# A nanobody against 5-formyltetrahydrofolate cyclo-ligase

The target is 5-formyltetrahydrofolate cyclo-ligase from Bacillota.

Target sequence: MDKFEARRAARAAQSKMSERERKQADEAISAYVLALAECVEGAVCLYSPLEDEADVSAATRELIAAGRKVFLPVMREGGIKLVQVGARSRFKSGAYGILEPQGEEVAPRDADIALCITPLVAFTSRGGRVGRGKGCYDAFFAQCPCLRAGAAYACRYVRGVRLEAHDVPLDAVITQNGILKAEEIE

Starting nanobody, with residues numbered sequentially along the chain: QVQLVETGGGLVQTGGSLRLSCKASGRTSRILMMGWFRQAPGKERDFVAKILGFKNITTYADSVKGRFTISRDNASNMVYLLMNNLKPEDTAVYYCAAKANPSGLLSRLDGFNYWGQGTQVTVSS

Co-folded model of the target and the binder:
């Protein structure tokens, strides 16, 4: 199955989730994000969720409250830049309708990221990730040697997706069912 | 659901070396992190070192940096602590610990769910 087919299949599967199921899944995913963040020291990069993405905002708030360095991405012509966020951070609507934090923008390699939580459209065997098709996170990971974890609802798993050589695999995928080590995803 | 058994403790002279081993059994696929803690007589249990279960990311207490090395062998479900240049203040019971996928978030931030029974390390002057 190619990436286009995988995105379609994953979106169709998520459309069957109720609002209650999504809310419960979001809470569990944030809990597991926090558990993984506790395993590593250093700055954490998360994301501002779109409507159809796992909502990790609770994890973002909890990490900030615990005094952890937290970055969120902003989209620019040269690729992803990062803005450190805190409890008083202000946001504006940005590219693709994503709320983007206002503040000093830094290159990924300068932020010393230890853990990146990336959104997924789909995921497949051995931590293969399928994004929205812009290549932004592949370019980001090339600049930033960090622990790479995807966050997604479990139904976003798609079997047998063909990936390309430049696709950077994840180390883990976090769903409402737990933290899945990439090497154990079939 | 995870059991941990430490081995390799003993008596060693100041400046000597010792390697501790920890065998994990049970539902080991759920293990996110493994680590070593130690407790000297009359003291609180102190963090020594930890290693992520699926990537070689390690953290050490300042008091052991440069002297101790944590490592893992996932095929055998083993974690090791190589202790070099031992000092009398390293004398303690050493515990292996594991952090597994939590079933609930947030009642604890320390994260280590499973503990071994400990192995004694005594460093003589």
């Amino acid at each position: 199955m190619d990436k286009f087919e995988a995105r379609r299949a994953a979106r169709a599967a998520q459309s069957k989730m109720s609002e209650r199921e999504r809310k419960q899944a979001d809470e569990a995913i944030s809990a597991y994000v926090l558990a993984l963040a506790e395993c590593v020291e250093g700055a954490v990069c998360l994301y501002s969720p779109l409507e159809d993405e796992a909502d990790v905002s609770a994890a973002t708030r909890e990490l900030i409250a615990a005094g952890r360095k937290v970055f969120l991405p902003v989209m620019r012509e040269g690729g992803i830049k990062l803005v450190q966020v805190g409890a008083r951070s202000r946001f504006k609507s940005g590219a693709y309708g994503i709320l983007e934090p206002q503040g000093e923008e830094v290159a990924p390699r300068d932020a010393d990221i230890a853990l990146c939580i990336t959104p997924l459209v789909a995921f497949t065997s051995r931590g293969g990730r399928v994004g929205r098709g812009k290549g932004c996170y592949d370019a980001f990971f090339a600049q930033c040697p960090c622990l790479r974890a995807g966050a997604a609802y479990a139904c976003r798993y798609v079997r047998g997706v063909r990936l390309e050589a430049h696709d950077v695999p994840l180390d883990a995928v976090i769903t409402q069912n737990g933290i899945l080590k990439a090497e154990e995803i079939e | 659901q995870v059991q941990l058994v430490e081995t390799g403790g003993g008596l060693v002279q100041t400046g000597g070396s010792l390697r501790l081993s920890c065998k994990a059994s049970g539902r080991t696929s759920r293990i996110l992190m493994m680590g070593w803690f130690r407790q000297a007589p009359g003291k609180e249990r102190d963090f020594v070192a930890k290693i992520l279960g699926f990537k070689n990311i390690t953290t050490y207490a300042d008091s052991v940096k440069g002297r101790f090395t944590i490592s893992r062998d996932n095929a055998s479900n083993m974690v090791y602590l190589l202790m070099n240049n031992l000092k009398p203040e390293d004398t303690a019971v050493y515990y292996c610990a594991a952090k597994a996928n939590p079933s609930g978030l947030l009642s604890r931030l320390d994260g280590f769910n499973y503990w071994g029974q400990g192995t004694q390390v005594t460093v003589s002057s």

Every structure and every effect on binding described here is the output of a structure prediction model, not the result of a laboratory test.

## 1. L32I/S103L/D110R

Problem: L32 sits in the nanobody's first binding loop, CDR1, while S103 and D110 sit in the third, CDR3. What does the combined mutation L32I/S103L/D110R do to the starting design?

Solution: It ranks better in the prediction and becomes the template. The contacts don't obviously explain why. L32 packs on the target's C39 and I179, and I32 keeps only I179. Position 103 grazes the target's Y32 before and after. D110 loses a backbone hydrogen bond to the target's E38, and P102 no longer packs on Y32 and A35. One possible reason is charge: R110 puts a positive group near the acidic E38, where D110 put a negative one. The three mutations arrive together, so none can claim the gain.

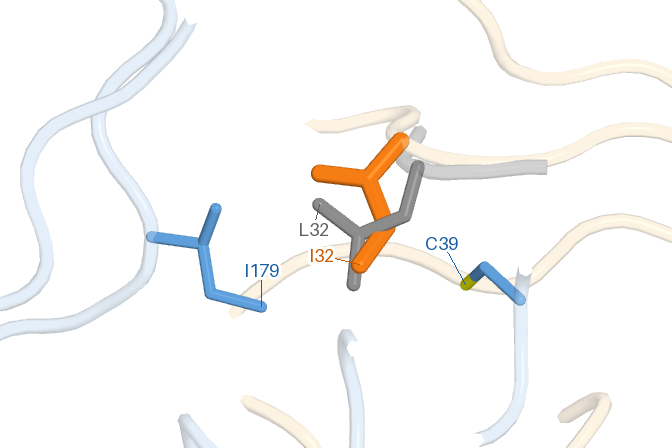
L32I beside the target's C39 and I179, with the old side chain in gray, the new one in orange and the target's residues in blue. Only one of the repeated predictions is pictured each time, with dashes for its possible hydrogen bonds; the discussion ignores those that don't recur across predictions.

## 2. I32V/F54Y

Problem: I32 is in CDR1 and F54 is in the second loop, CDR2. Can the template take a smaller aliphatic at 32 and a tyrosine at 54, as I32V/F54Y?

Solution: This double mutant scores far below the template, which stays as it was. In the template, I32 packs on the target's I179, and F54 packs on D171, A172 and K181. With both changed, the model no longer settles on a reliable placement for the nanobody, so there are no new contacts to compare. Valine is a mild change from isoleucine and tyrosine adds a polar hydroxyl, but this round can't say which matters.

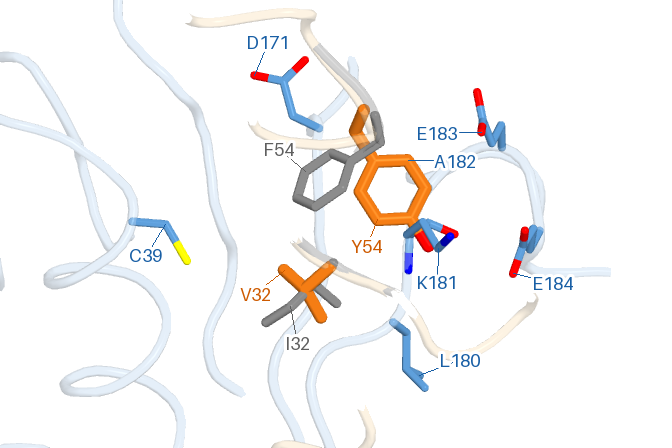
F54Y and I32V laid onto the earlier design's pose, near the target's C39, D171, L180, K181, A182, E183 and E184.

## 3. F54Y/R110V/G111R

Problem: What if F54Y is paired instead with two CDR3 mutations, R110V and G111R, which move a positive charge along by one residue?

Solution: The triple mutant comes out far behind in the prediction, and the template is kept. F54 packs on the target's D171, A172 and K181, while R110 and G111 only brush against E38. After the change the predicted binding position is too uncertain to read contacts from. F54 has the most to lose, but the round doesn't separate its effect from those of its neighbours in CDR3.

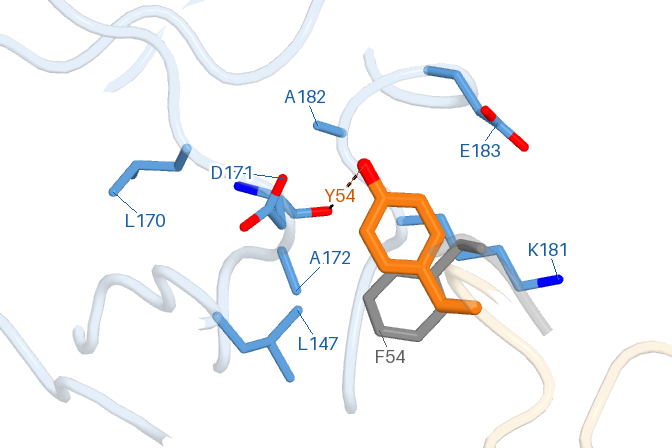
F54Y near the target's L147, L170, D171, A172, K181, A182 and E183.

## 4. F54Y

Problem: How does F54Y in CDR2 fare on its own?

Solution: Alone, it still ranks far worse, and the template doesn't change. The phenylalanine packs on the target's D171, A172 and K181; with tyrosine, no dependable placement comes out of the model. The two side chains differ only by a hydroxyl, so the likely inference is that this spot accepts a plain aromatic ring but not the added polar group. Because nothing else changes here, the loss belongs to F54Y.

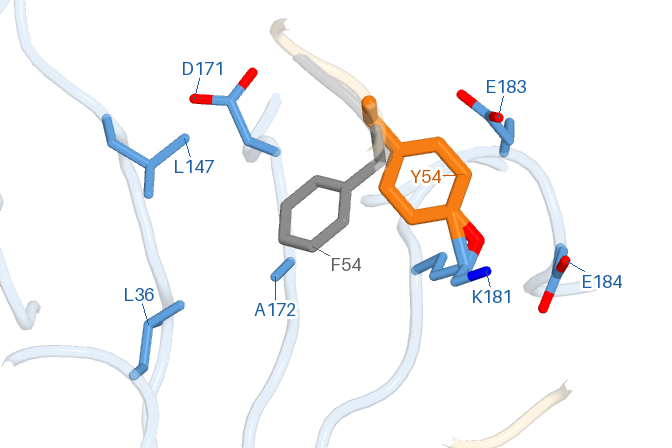
F54Y near the target's L36, L147, D171, A172, K181, E183 and E184.

## 5. K55W

Problem: K55, next along CDR2, lies between an acidic and a basic residue of the target. Would a large aromatic side chain, K55W, serve better?

Solution: It scores far below the template, which is retained. K55 forms a salt bridge with the target's D171 and packs on both D171 and L147, despite having the like-charged R148 close by. With W55 the model loses confidence in how the nanobody docks. Tryptophan carries no charge, so a probable cause is that D171 loses its partner.

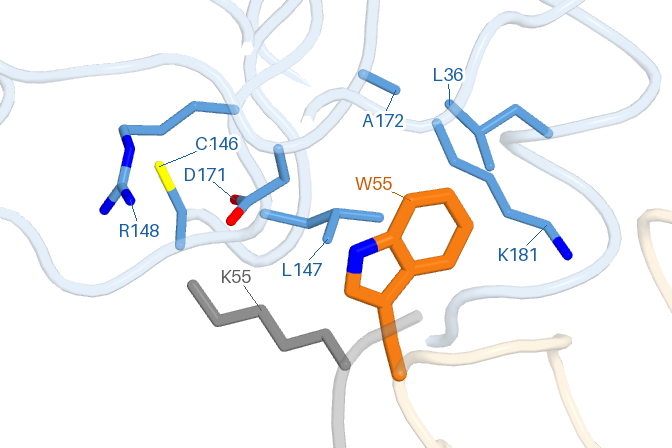
K55W near the target's L36, C146, L147, R148, D171, A172 and K181.

## 6. I31Q/K50W/G111Y

Problem: This round changes all three loops at once: I31Q in CDR1, K50W in CDR2 and G111Y in CDR3. Does the template tolerate it?

Solution: The combination falls far behind in the prediction, and the template stands. I31 makes a backbone hydrogen bond to the target's K181, the side chain of K50 hydrogen-bonds to the backbone of E38, and G111 lightly touches E38. None of this can be traced afterwards, as the docked position is no longer predicted with confidence. Swapping lysine for tryptophan gives up a charge near an acid, which may contribute, but the mutations aren't tested separately.

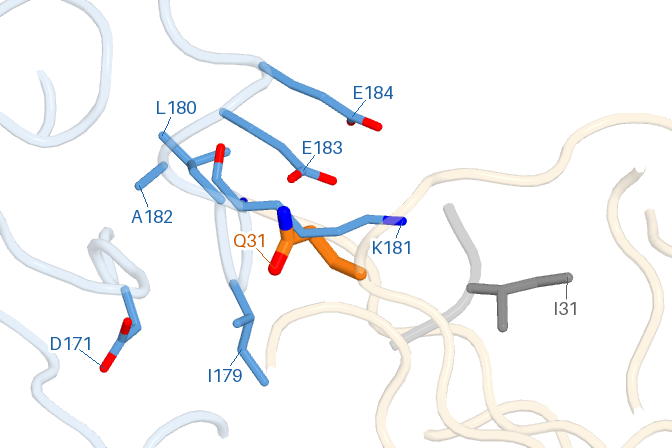
I31Q laid onto the earlier design's pose, near the target's D171, I179, L180, K181, A182, E183 and E184.

## 7. I32L/K99H

Problem: What follows from returning position 32 to leucine while changing a CDR3 lysine to histidine, as I32L/K99H?

Solution: The pair ranks far worse, so the template carries on unchanged. Here the nanobody is still placed, and its contacts can be compared. L32 gains packing on the target's A35 and C39 and keeps I179. K99 has a salt bridge with E38 and packs on C39; H99 packs on A35 and C39 but has no salt bridge. N101 gives up its hydrogen bond to the backbone of I179 and packs on Y32 instead, I57 leaves V40, and T59 leaves E41. G111 gains a backbone hydrogen bond to E38. Histidine is mostly uncharged at neutral pH, so a weaker match to E38 is a reasonable suspect, though not an isolated one.

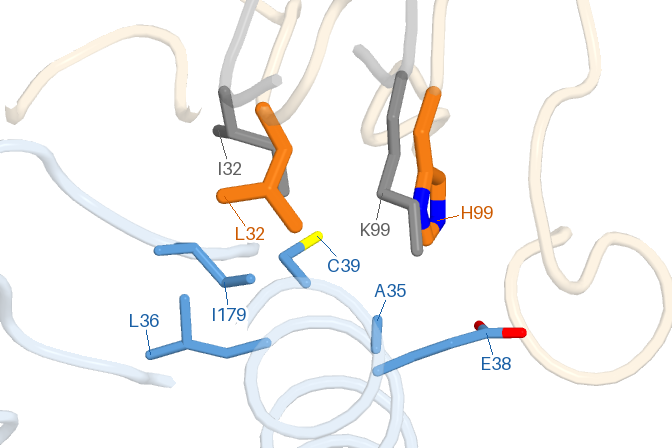
K99H and I32L near the target's A35, L36, E38, C39 and I179.

## 8. K55T

Problem: If position 55 in CDR2 becomes small and polar, as K55T, can it stand in for lysine?

Solution: The mutant comes out behind in the prediction, by a plain rather than a large margin, and the template remains. K55 has its salt bridge with the target's D171 and packs on L147 and D171, whereas T55 merely grazes both. I57 also loses its packing on L147, and a new backbone hydrogen bond from G111 to E38 doesn't make up for this. Threonine is shorter and uncharged, which plausibly explains the loss.

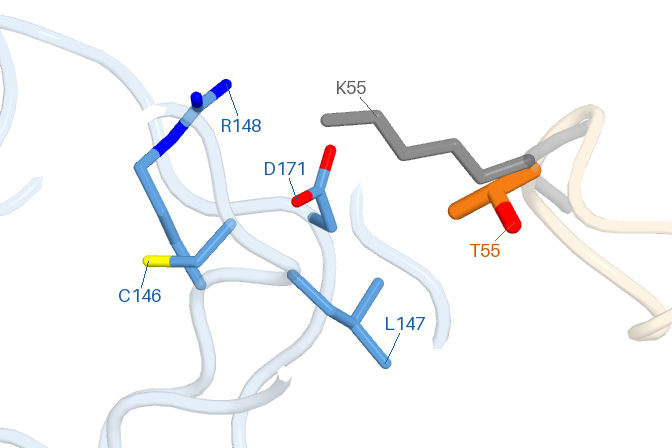
K55T near the target's C146, L147, R148 and D171.

## 9. S29V

Problem: S29 is near the start of CDR1. What does a swap to a similarly sized but greasy residue, S29V, do?

Solution: It scores far below the template, which stays in place. S29 makes a backbone hydrogen bond to the target's K181; with V29, the model offers no trustworthy placement. Since that bond comes from the backbone, valine could in principle still make it, and the contacts alone don't explain so large a drop. The result shows only that the prediction is sensitive to this position.

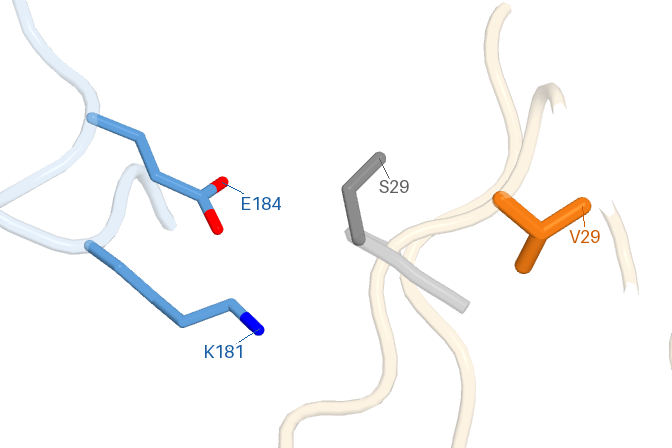
S29V laid onto the earlier design's pose, near the target's K181 and E184.

## 10. M33W/L106Y

Problem: Can the interface take larger aromatic side chains at M33 in CDR1 and L106 in CDR3, as M33W/L106Y?

Solution: This version ranks far worse, and the template is kept. M33 packs on the target's C39, while L106 has no steady contact with the target. Once both are replaced, the nanobody's position can't be predicted reliably. Tryptophan is much bulkier than methionine, so crowding near C39 is one possibility, but L106Y changes at the same time and may share the blame.

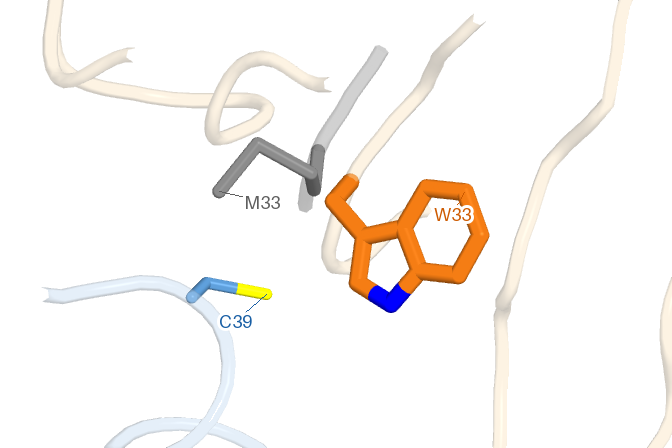
M33W near the target's C39.

## 11. M33F/N101W/R110F

Problem: What if aromatic residues go in at one CDR1 position and two CDR3 positions together, as M33F/N101W/R110F?

Solution: The triple mutant lands far behind in the prediction and isn't adopted. In the template, M33 packs on the target's C39, the side chain of N101 hydrogen-bonds to the backbone of I179, and R110 just reaches E38. The mutant has no confidently predicted placement. It swaps a compact polar group and a positive charge for bulky rings, which may suit this surface poorly, but the round can't divide the loss among them.

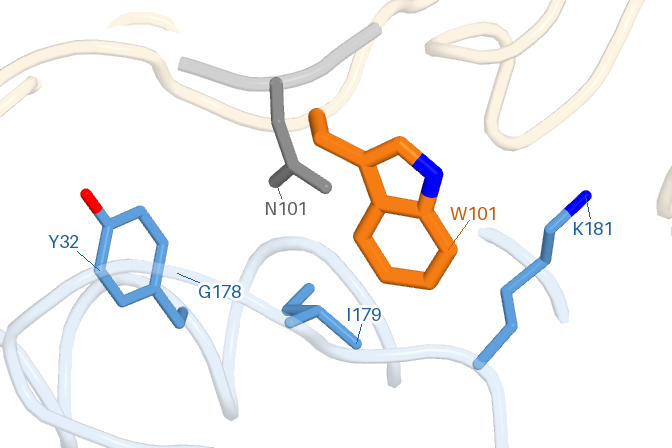
N101W near the target's Y32, G178, I179 and K181.

## 12. N101D/S107L

Problem: Both of these residues are in CDR3. What happens when N101 becomes acidic and S107 becomes greasy, as N101D/S107L?

Solution: The double mutant ranks better and becomes the new template. N101 gives up its hydrogen bond to the backbone of I179, and D101 instead hydrogen-bonds to the target's Y32 and packs on it. Position 107 has no steady contact with the target before or after. Elsewhere, F54 now packs on L36, K99 packs on A35, and R108 forms a salt bridge with E62. That added pairing of opposite charges may help, but the gain belongs to the two mutations jointly.

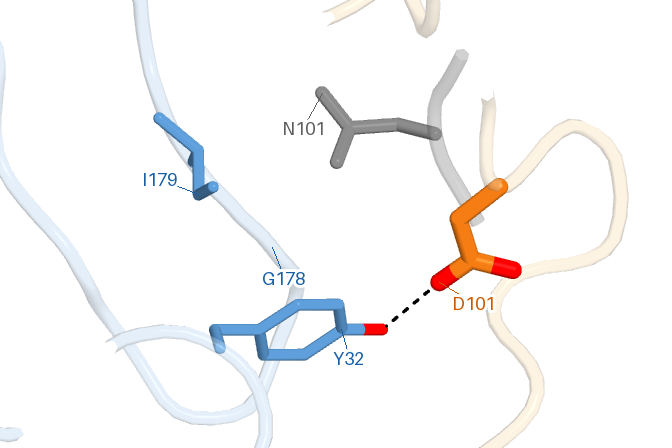
N101D near the target's Y32, G178 and I179.

## 13. I32L/M33A

Problem: Does the new template depend on the exact greasy side chains in CDR1? The test is I32L/M33A.

Solution: The outcome is level with the template, which is therefore left alone. I32 packs on the target's C39 and I179, while L32 packs on A35 and I179. M33 packs on C39, and the much smaller A33 does too. The likely reading is that this patch asks for modest nonpolar groups and isn't strict about their shape, although opposing effects could also cancel out.

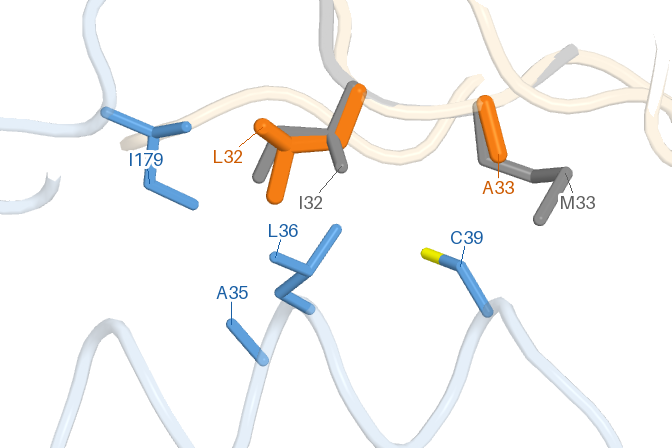
I32L and M33A near the target's A35, L36, C39 and I179.

## 14. K55I/D101E/R108H

Problem: What if three charged positions change together, K55I in CDR2 with D101E and R108H in CDR3?

Solution: The combination scores far below the template, which holds. K55 has its salt bridge with the target's D171, D101 hydrogen-bonds to Y32 and packs on it, and R108 has a salt bridge with E62. No confident placement survives the changes. Isoleucine can't pair with D171 by charge, a likely part of the problem, but the effects of D101E and R108H remain unknown.

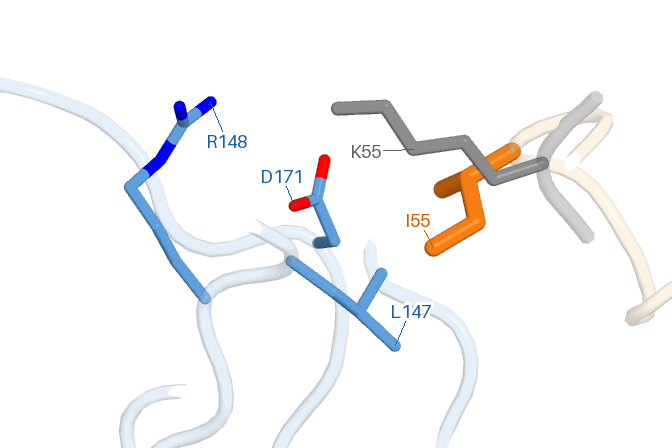
K55I laid onto the earlier design's pose, near the target's L147, R148 and D171.

## 15. R30S/I32L

Problem: R30 is a long, charged residue in CDR1. Is it needed, or can R30S/I32L replace it?

Solution: In the prediction the pair neither gains nor loses ground, and the template stays. The side chain of R30 hydrogen-bonds to the backbone of the target's N177, and S30 has no steady contact. L32 packs on C39 and I179, just as I32 does. D101 loses its packing on Y32. Serine is probably too short to replace the arginine's reach, yet the ranking hardly notices.

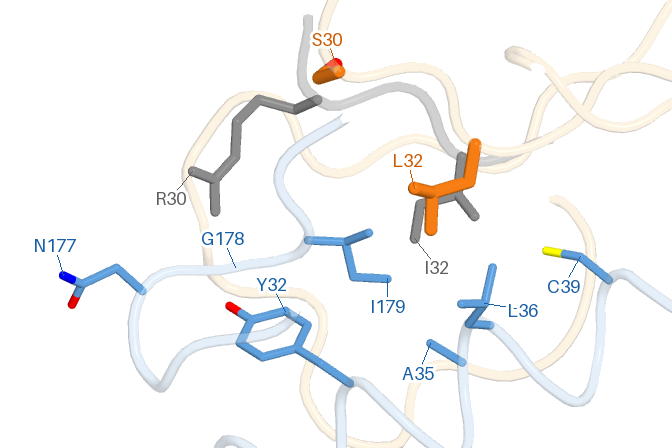
I32L and R30S near the target's Y32, A35, L36, C39, N177, G178 and I179.

## 16. L52I/G104P/L106F

Problem: How does the template respond to a branched residue in CDR2 plus two CDR3 changes, L52I/G104P/L106F?

Solution: It comes out behind, and the template is unchanged. L52 packs on the target's C39 and L147, while I52 packs on C39 and V40. G104 loses its light touch on Y32, and L106 its packing on A28. D101 trades its hydrogen bond to Y32 for one to the backbone of I179, and L109 leaves A35. F54 gains packing on L147, and K55 gains a hydrogen bond to the backbone of C146. With gains and losses mixed, the contacts don't single out a cause.

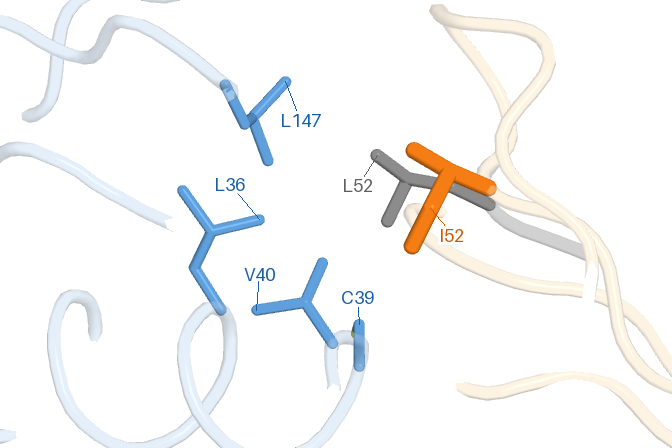
L52I near the target's L36, C39, V40 and L147.

## 17. G53S

Problem: G53 is in CDR2, beside the important F54. What does adding a small hydroxyl-bearing side chain, G53S, do?

Solution: It ranks better, and the mutation is carried forward. G53 barely meets the target's K181, whereas S53 hydrogen-bonds to it. Glycine has no side chain to offer, so the new polar contact is the probable reason. As a single mutation, G53S takes the credit for this gain.

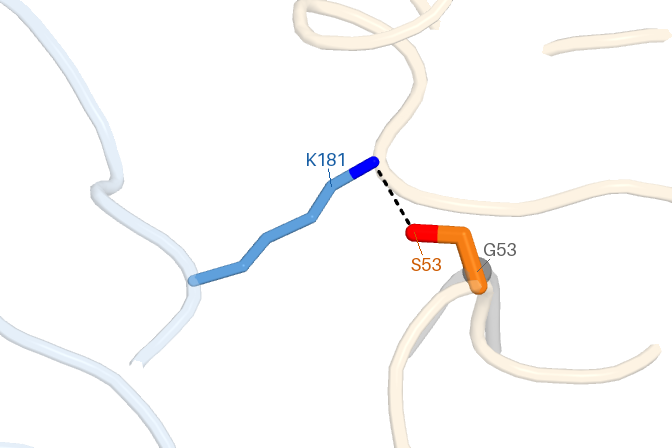
G53S near the target's K181.

## What this target wants from a binder

The best design overall is the template carrying G53S. It combines L32I, G53S, N101D, S103L, S107L and D110R, and ranks far better than the starting nanobody in the prediction.

Final sequence: QVQLVETGGGLVQTGGSLRLSCKASGRTSRIIMMGWFRQAPGKERDFVAKILSFKNITTYADSVKGRFTISRDNASNMVYLLMNNLKPEDTAVYYCAAKADPLGLLLRLRGFNYWGQGTQVTVSS

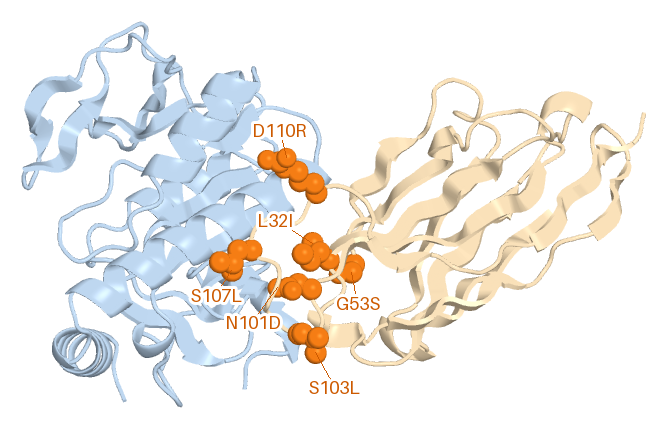
The whole final complex, with the target in pale blue, the nanobody in pale orange and the side chains that differ from the start as orange spheres.

The predictions favor a CDR2 that pairs a plain aromatic ring with a positive charge. Keep F54, which packs around the target's D171, A172 and K181, and avoid tyrosine there. Keep K55 for its salt bridge with D171: tryptophan and threonine each lose ground alone, and isoleucine fails within a group. Serine at 53 adds a useful polar contact with K181.

In CDR1, keep S29, since valine fares far worse for reasons the contacts don't show. Position 32 accepts isoleucine or leucine against the nonpolar patch around C39 and I179; valine was tried only alongside F54Y, so it remains unjudged. Methionine or alanine seems to serve at 33, while larger aromatics appear only in combinations that fail. R30 looks dispensable.

In CDR3, D101 suits Y32, R108 suits E62 and K99 suits E38. The evidence for these comes from combined mutations, so treat it as guidance, not proof. The same caution applies to R110, which arrived in a better-ranked group. The safest course is to match the target's acids with positive charges, keep the nonpolar contacts modest in size, and test changes one at a time.